The target was a FAS1 domain-containing protein from Sinosporangium, possibly a single domain of it.

Target sequence: MAGKPVVTAAASSPTLTTFAAAVKRADLTETLNKAKDITVFIPSNEAFSKVPKDKLSQLLGDKQKLTKVLNYHVVEGRKTPDDLKQGTLQTIDGGELITKNENGEITVNDAKVTCGNITTANATVYIIDKVLQPE

Starting minibinder sequence: MRRRTLEEIERRLRRRLEYLERRVERYMREGLSEEEKRAMRAVLASFYANRVVFLEDFEEGKVDEEEEEEFEEFAERKMRELEEIYREARRRRR

Modelled complex:
């Protein structure tokens, strides 16, 4: 992932293909790939499998709502695991994420980080096991 | 040379999704681990979401012949991922 911008890296990763498709649908591919030094919390395909099919289809069909949800996964700045200890992060959507690190288990709201601190050309990535919902 | 209509593409992709769902249903009855079940659900979710995006883009006139080929390659990869999960599960049970 290190040599590729974040969305390009996600699209070439077999477990992150749903996120990449959602970004493309929202027309955010260039925006996220060209952003300078962001942190992205990327739901895995397994995370998306927990969303009922009708809800997933509704989300993907509503570009305005999809854009809000995707921006809720993005934070300015490269956040290290230390930056995620007991705190809050402001997303580019404007809402906040609550982060915790308890005994090496990192959570973002109610989602668990399954693989974190992954470097891409323009972003630090944390793979999460649930889709983050604003509010 | 004839371009496919939205109806033809939607029907074709619906049949592929139904085929994948039937394969997963059959495999689920063969005693998969919880990890294997989660992996198969993830494959289905990825195919479902990418199908939705592809059809929306097609309806909006954003899909050319190269993008159709890319989707076909994606679909074939998901088929192989599903079969790999099943093959490994069978090998473990022998």

None of these binders was made or assayed, so every structure and every effect on binding is a computed prediction.

The first round introduced A42P in the binder's second helix, where Ala42 rested against the target's Asn45 and Glu46. The variant scored far below the starting design. Pro42 kept those contacts, but binder Arg38 stopped packing against target Glu46, and binder Lys78 lost its hydrogen bond to the backbone of target Pro14. Proline cannot donate a backbone hydrogen bond, so it may have distorted the helix and shifted the binder.

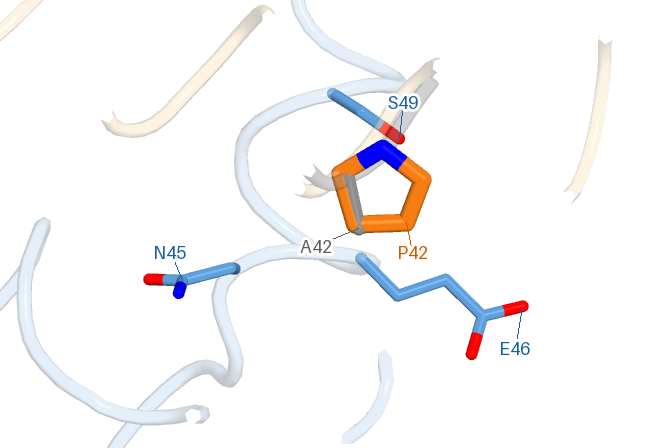
A42P is shown beside target Asn45, Glu46 and Ser49, with the old side chain in gray, the new one in orange and target residues in blue. Dashes in these pictures mark polar contacts in a single prediction; the text counts only contacts that most of the models share.

Round 2 tried A49V, farther along the same helix, where the alanine touched target Thr18. This design also fell far below the start. Val49 reached the target's Leu56 and Leu60 as well as Thr18, and there were gains nearby, including a hydrogen bond from binder Tyr48 to target Ser57. However, binder Glu60 lost its salt bridge with target Arg25, and binder Lys78 its bond to target Pro14. The branched side chain probably wedged the surfaces apart where there was room only for something small.

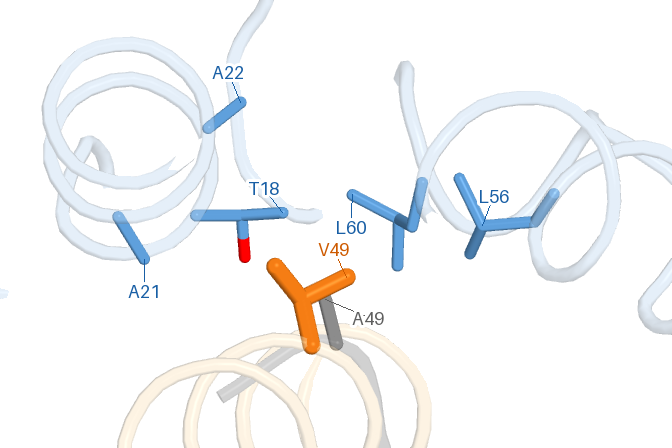
A49V is shown with target Thr18, Ala21, Ala22, Leu56 and Leu60.

In round 3, A45V replaced a second-helix alanine that lay against target Ser49. It scored above the starting design and became the current lead. Val45 packed against the target's Asn45, Phe48 and Ser49, while binder Asn50 gained a hydrogen bond to the backbone of target Thr17. Here the extra methyl groups apparently filled available space, bringing nonpolar surface up to the phenylalanine.

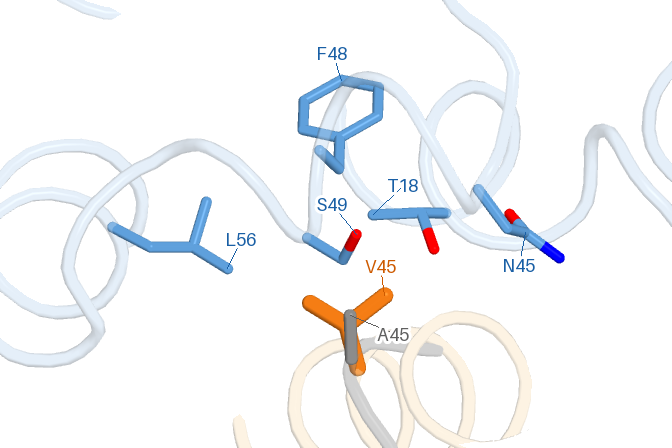
A45V is shown among target Thr18, Asn45, Phe48, Ser49 and Leu56.

Round 4 made the change A39R at a second-helix position that only grazed target Glu46. The result was about level with the current lead, and the change was not kept. Although arginine can pair with glutamate, Arg39 remained in marginal contact and formed no salt bridge, suggesting that it sat too far toward the edge of the interface.

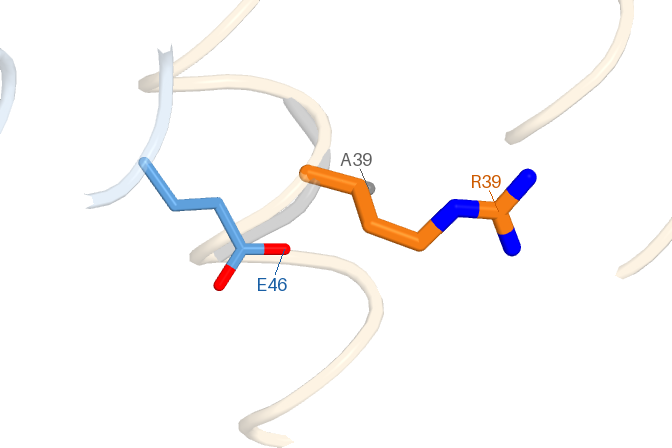
A39R is shown near target Glu46.

Round 5 combined S46G/F74Q. Binder Ser46, in the second helix, hydrogen-bonded to target Thr17, and binder Phe74, in the third, packed against the same threonine. The pair scored far below the current lead. No reliable binding arrangement was predicted, so new contacts could not be assigned. Removing both the hydroxyl and the aromatic ring may have undone the hold on Thr17, but the share of each change was unknown.

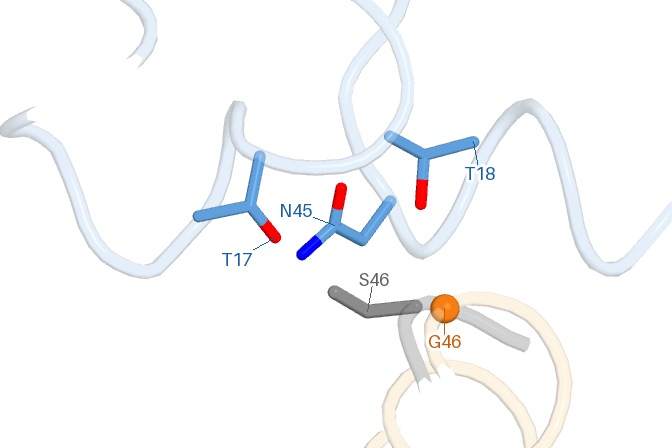
S46G is shown with target Thr17, Thr18 and Asn45.

V45K/S46L followed in round 6, replacing the valine that contacted target Asn45, Phe48 and Ser49 and the serine bonded to target Thr17. Again the design landed far below the current lead, and the model could not place it on the target with confidence. Lysine brought a long, charged side chain to a closely packed site, while leucine added bulk and lacked a hydroxyl. Either or both could have prevented a close fit.

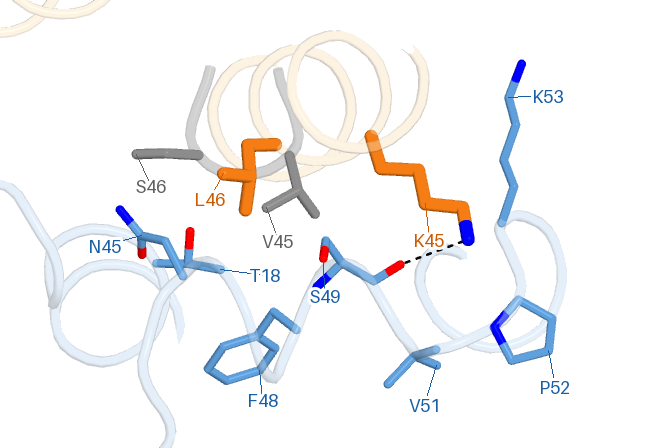
V45K/S46L is shown with nearby target residues, including Thr18, Asn45, Phe48 and Ser49.

Round 7 made the single change V45P, at the binder residue that sat against target Asn45, Phe48 and Ser49. It scored below the current lead. Pro45 still met Phe48 and Ser49 but no longer Asn45. The backbone of binder Ser46 gained a hydrogen bond to target Thr18, whereas binder Lys78 lost its bonds to target Pro14 and Thr17. Proline's compact, nonpolar ring probably preserved some packing at the cost of straining the helix.

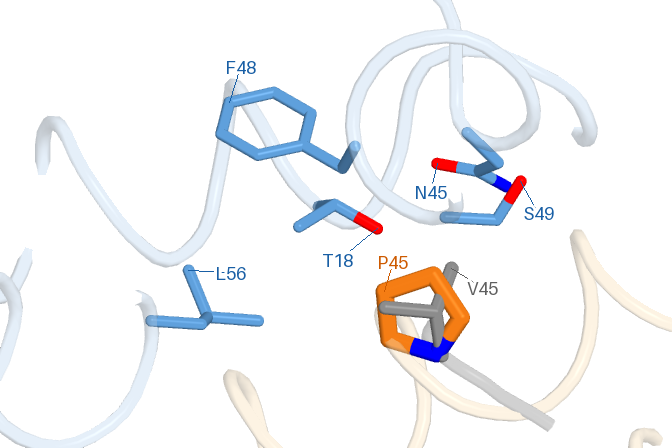
V45P is shown among target Thr18, Asn45, Phe48, Ser49 and Leu56.

In round 8, A39F put an aromatic ring in place of the alanine that skimmed target Glu46. The design scored neither clearly above nor below the current lead, which was retained. Phe39 made no persistent contact with the target. With alanine, arginine and phenylalanine faring alike, this position appeared to contribute little to predicted binding.

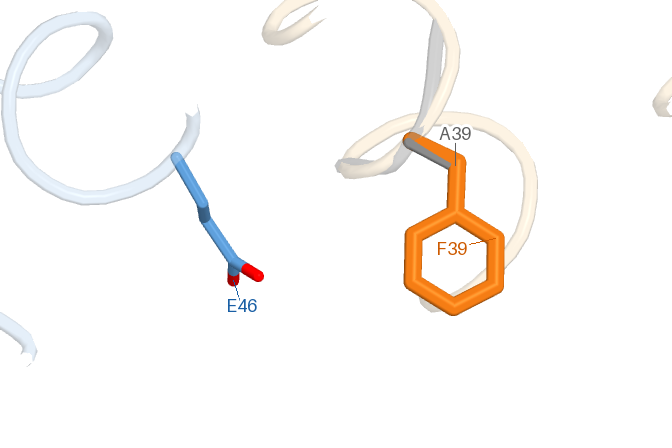
A39F is shown near target Glu46.

Round 9 paired A42G/K62R. Binder Ala42 contacted target Asn45 and Glu46, and binder Lys62, in the loop after the second helix, lay near the similarly charged target Lys63. This variant scored above the current lead and replaced it. Gly42 only brushed the target's Asn45, Glu46 and Ser49, and Arg62 had no consistent partner. Glycine may have let the helix settle closer without the constraint imposed by proline, or arginine may have held its charge farther from Lys63. The changes were not tested separately, so neither could be credited.

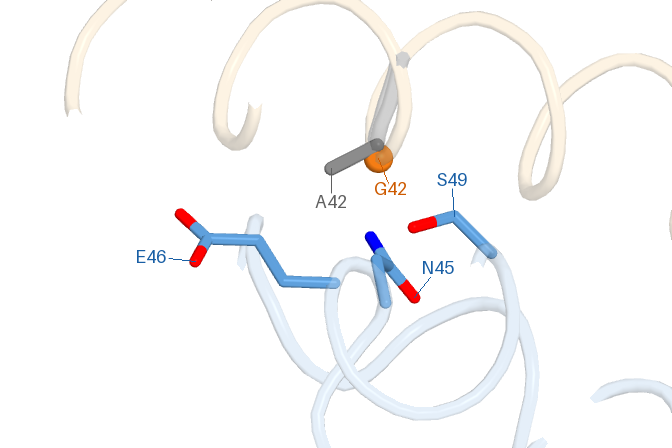
A42G is shown beside target Asn45, Glu46 and Ser49.

Round 10 introduced V53I/E81R. Val53, in the binder's second helix, packed against target Ala21, Lys24 and Arg25, while Glu81, in its third, made slight contact with target Pro14. The outcome was far below the current lead. Ile53 kept Ala21 and Arg25 but lost Lys24, and Arg81 did not engage the target steadily. A larger residue at position 53 may have fitted poorly, or the charge reversal may have mattered, but these small contact differences did not account for so large a drop.

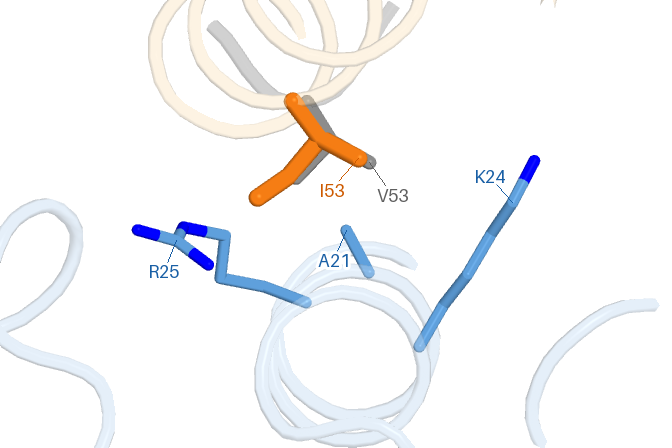
V53I is shown with target Ala21, Lys24 and Arg25.

In round 11, V53L/F74S altered the valine facing target Ala21, Lys24 and Arg25, together with the phenylalanine resting on target Thr17. The design scored far below the current lead and yielded no dependable model of the complex. Leucine, like isoleucine, may have been too large at position 53, and serine could not supply the ring's packing surface. Their separate effects remained unresolved.

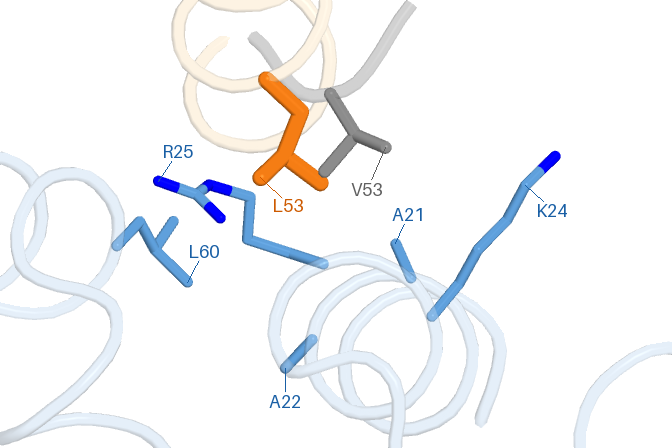
V53L is shown with target Ala21, Ala22, Lys24, Arg25 and Leu60.

Round 12 tested R41N/F74L. Binder Arg41, in the second helix, lightly touched target Ser49, and binder Phe74 lay against target Thr17. This pair, too, came out far below the current lead. Asn41 kept the faint contact with Ser49, but Leu74 made no stable contact, and binder Asn50 lost its hydrogen bond to the Thr17 backbone. The losses around Thr17 suggested that a smaller hydrophobic residue could not stand in for phenylalanine, although a contribution from R41N could not be excluded.

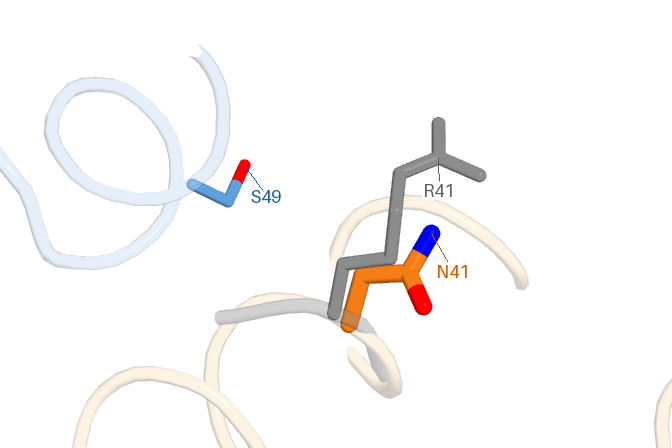
R41N is shown near target Ser49.

Round 13 applied S46A/E81L to the serine hydrogen-bonded to target Thr17 and the glutamate at the fringe of target Pro14. It scored far below the current lead. Ala46 packed against target Asn45 but could not make the side-chain hydrogen bond, and Leu81 found no lasting contact. The missing hydroxyl was a plausible cause. However, both designs that replaced Glu81 had dropped sharply, so that residue may also have mattered.

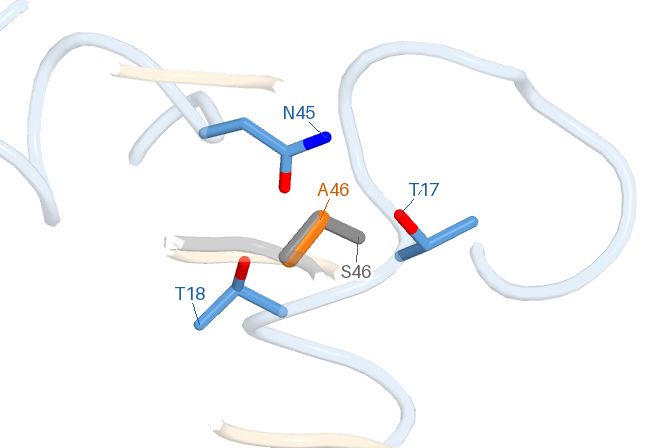
S46A is shown with target Thr17, Thr18 and Asn45.

In round 14, E56L replaced a second-helix glutamate that both packed against target Arg25 and formed a salt bridge with it. The variant scored above the current lead and took its place. Leu56 kept the packing, and binder Asp57 picked up a salt bridge with Arg25. Binder Val53 exchanged its contact with target Lys24 for one with target Leu60, and binder Tyr48 moved its hydrogen bond from target Ser57 to the backbone of target Lys53. Leucine probably suited the aliphatic stem of the arginine, while neighbouring acidic residues satisfied its charge.

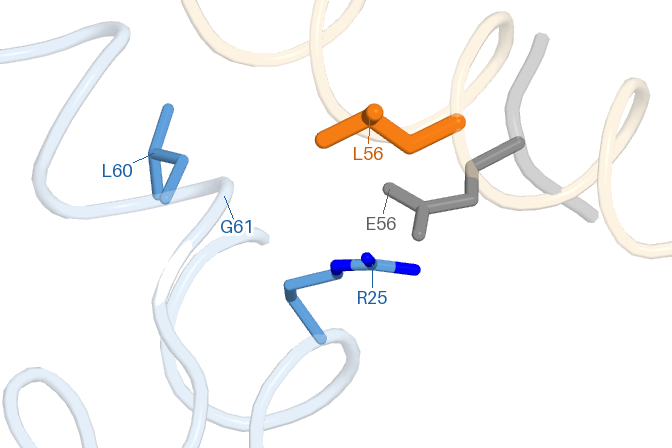
E56L is shown with target Arg25, Leu60 and Gly61.

Round 15 combined S46D/E60K, both in the second helix. Binder Ser46 hydrogen-bonded to target Thr17, and binder Glu60 formed a salt bridge with target Arg25. The design finished far below the current lead. Asp46 bonded to target Thr17 and Thr18 and packed against target Asn45, but Lys60 had no regular partner. Binder Asp57 lost its bridge to Arg25, binder Asn50 its bond to Thr17, and binder Val53 its contact with target Leu60. Placing a positive charge near Arg25, partly burying an aspartate, or both may have outweighed the added hydrogen bonds.

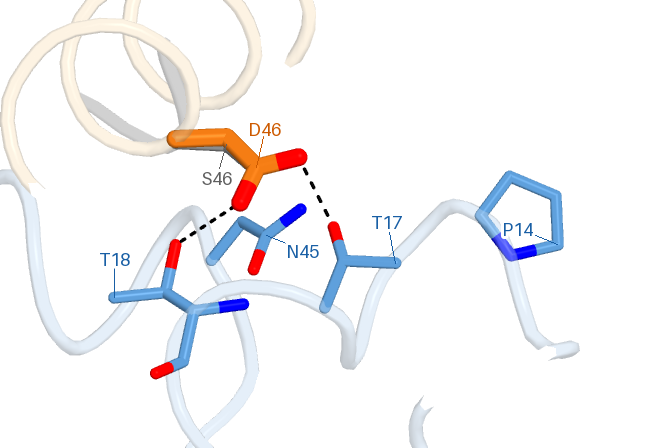
S46D is shown with target Pro14, Thr17, Thr18 and Asn45.

Round 16 made the second-helix changes R51M/D57E. Binder Arg51 had no sustained target contact, whereas binder Asp57 formed salt bridges with target Lys24 and Arg25. The pair scored about even with the current lead and was not adopted. Met51 likewise stayed off the target, Glu57 bridged only to Arg25, and binder Leu56 gained contact with target Leu60. Retaining a negative charge beside Arg25 may have been sufficient.

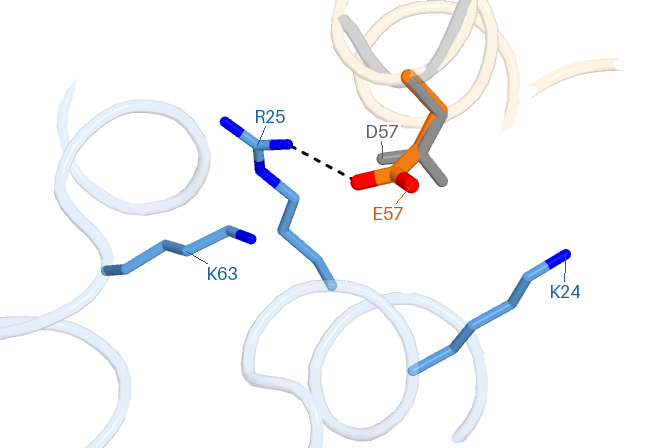
D57E is shown with target Lys24, Arg25 and Lys63.

The best design overall was that of round 14, which carried A42G/A45V/E56L/K62R and scored far above the start. Its interface was predicted with confidence. In this model, binder Arg62 formed a salt bridge with target Asp27, though it also lay near the positive charges of target Arg25 and Lys63.

Final sequence: MRRRTLEEIERRLRRRLEYLERRVERYMREGLSEEEKRAMRGVLVSFYANRVVFLLDFEEGRVDEEEEEEFEEFAERKMRELEEIYREARRRRR

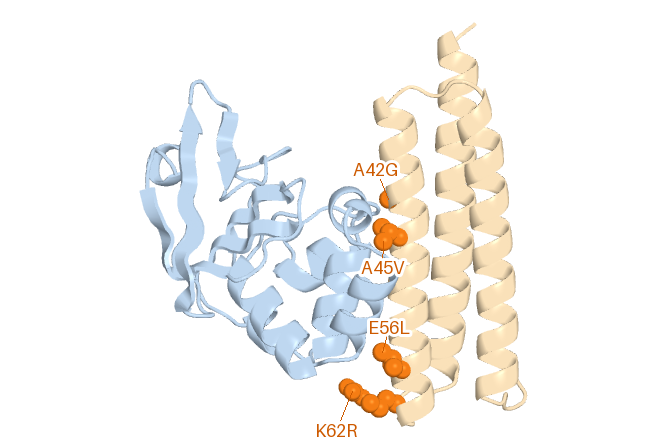
The whole final complex is shown with the target in pale blue, the binder in pale orange and the side chains that differ from the start as orange spheres.

The predictions favored a binder whose second helix lay close to the target and presented nonpolar side chains of well-matched size: valine at 45 against target Phe48, alanine at 49, valines at 52 and 53 near target Leu60, and leucine at 56 along target Arg25. Binder Tyr48 covered target Lys53 and Ser57. Charge pairing flanked this core, with acidic residues at binder positions 57 and 60 facing the target's Lys24 and Arg25 patch, and binder Arg38 meeting target Glu46. Target Thr17 was held by hydrogen bonds from binder Ser46, Asn50 and Lys78 and by the ring of binder Phe74. Binder position 39 tolerated varied side chains, and position 42 accepted alanine or glycine.

The predictions weighed against proline at binder positions 42 and 45 and added bulk at 49. On the less certain evidence of paired changes, they also favored keeping the binder's Ser46, Phe74 and Glu81, and avoiding a residue larger than valine at 53 or a positive charge at 45 or 60.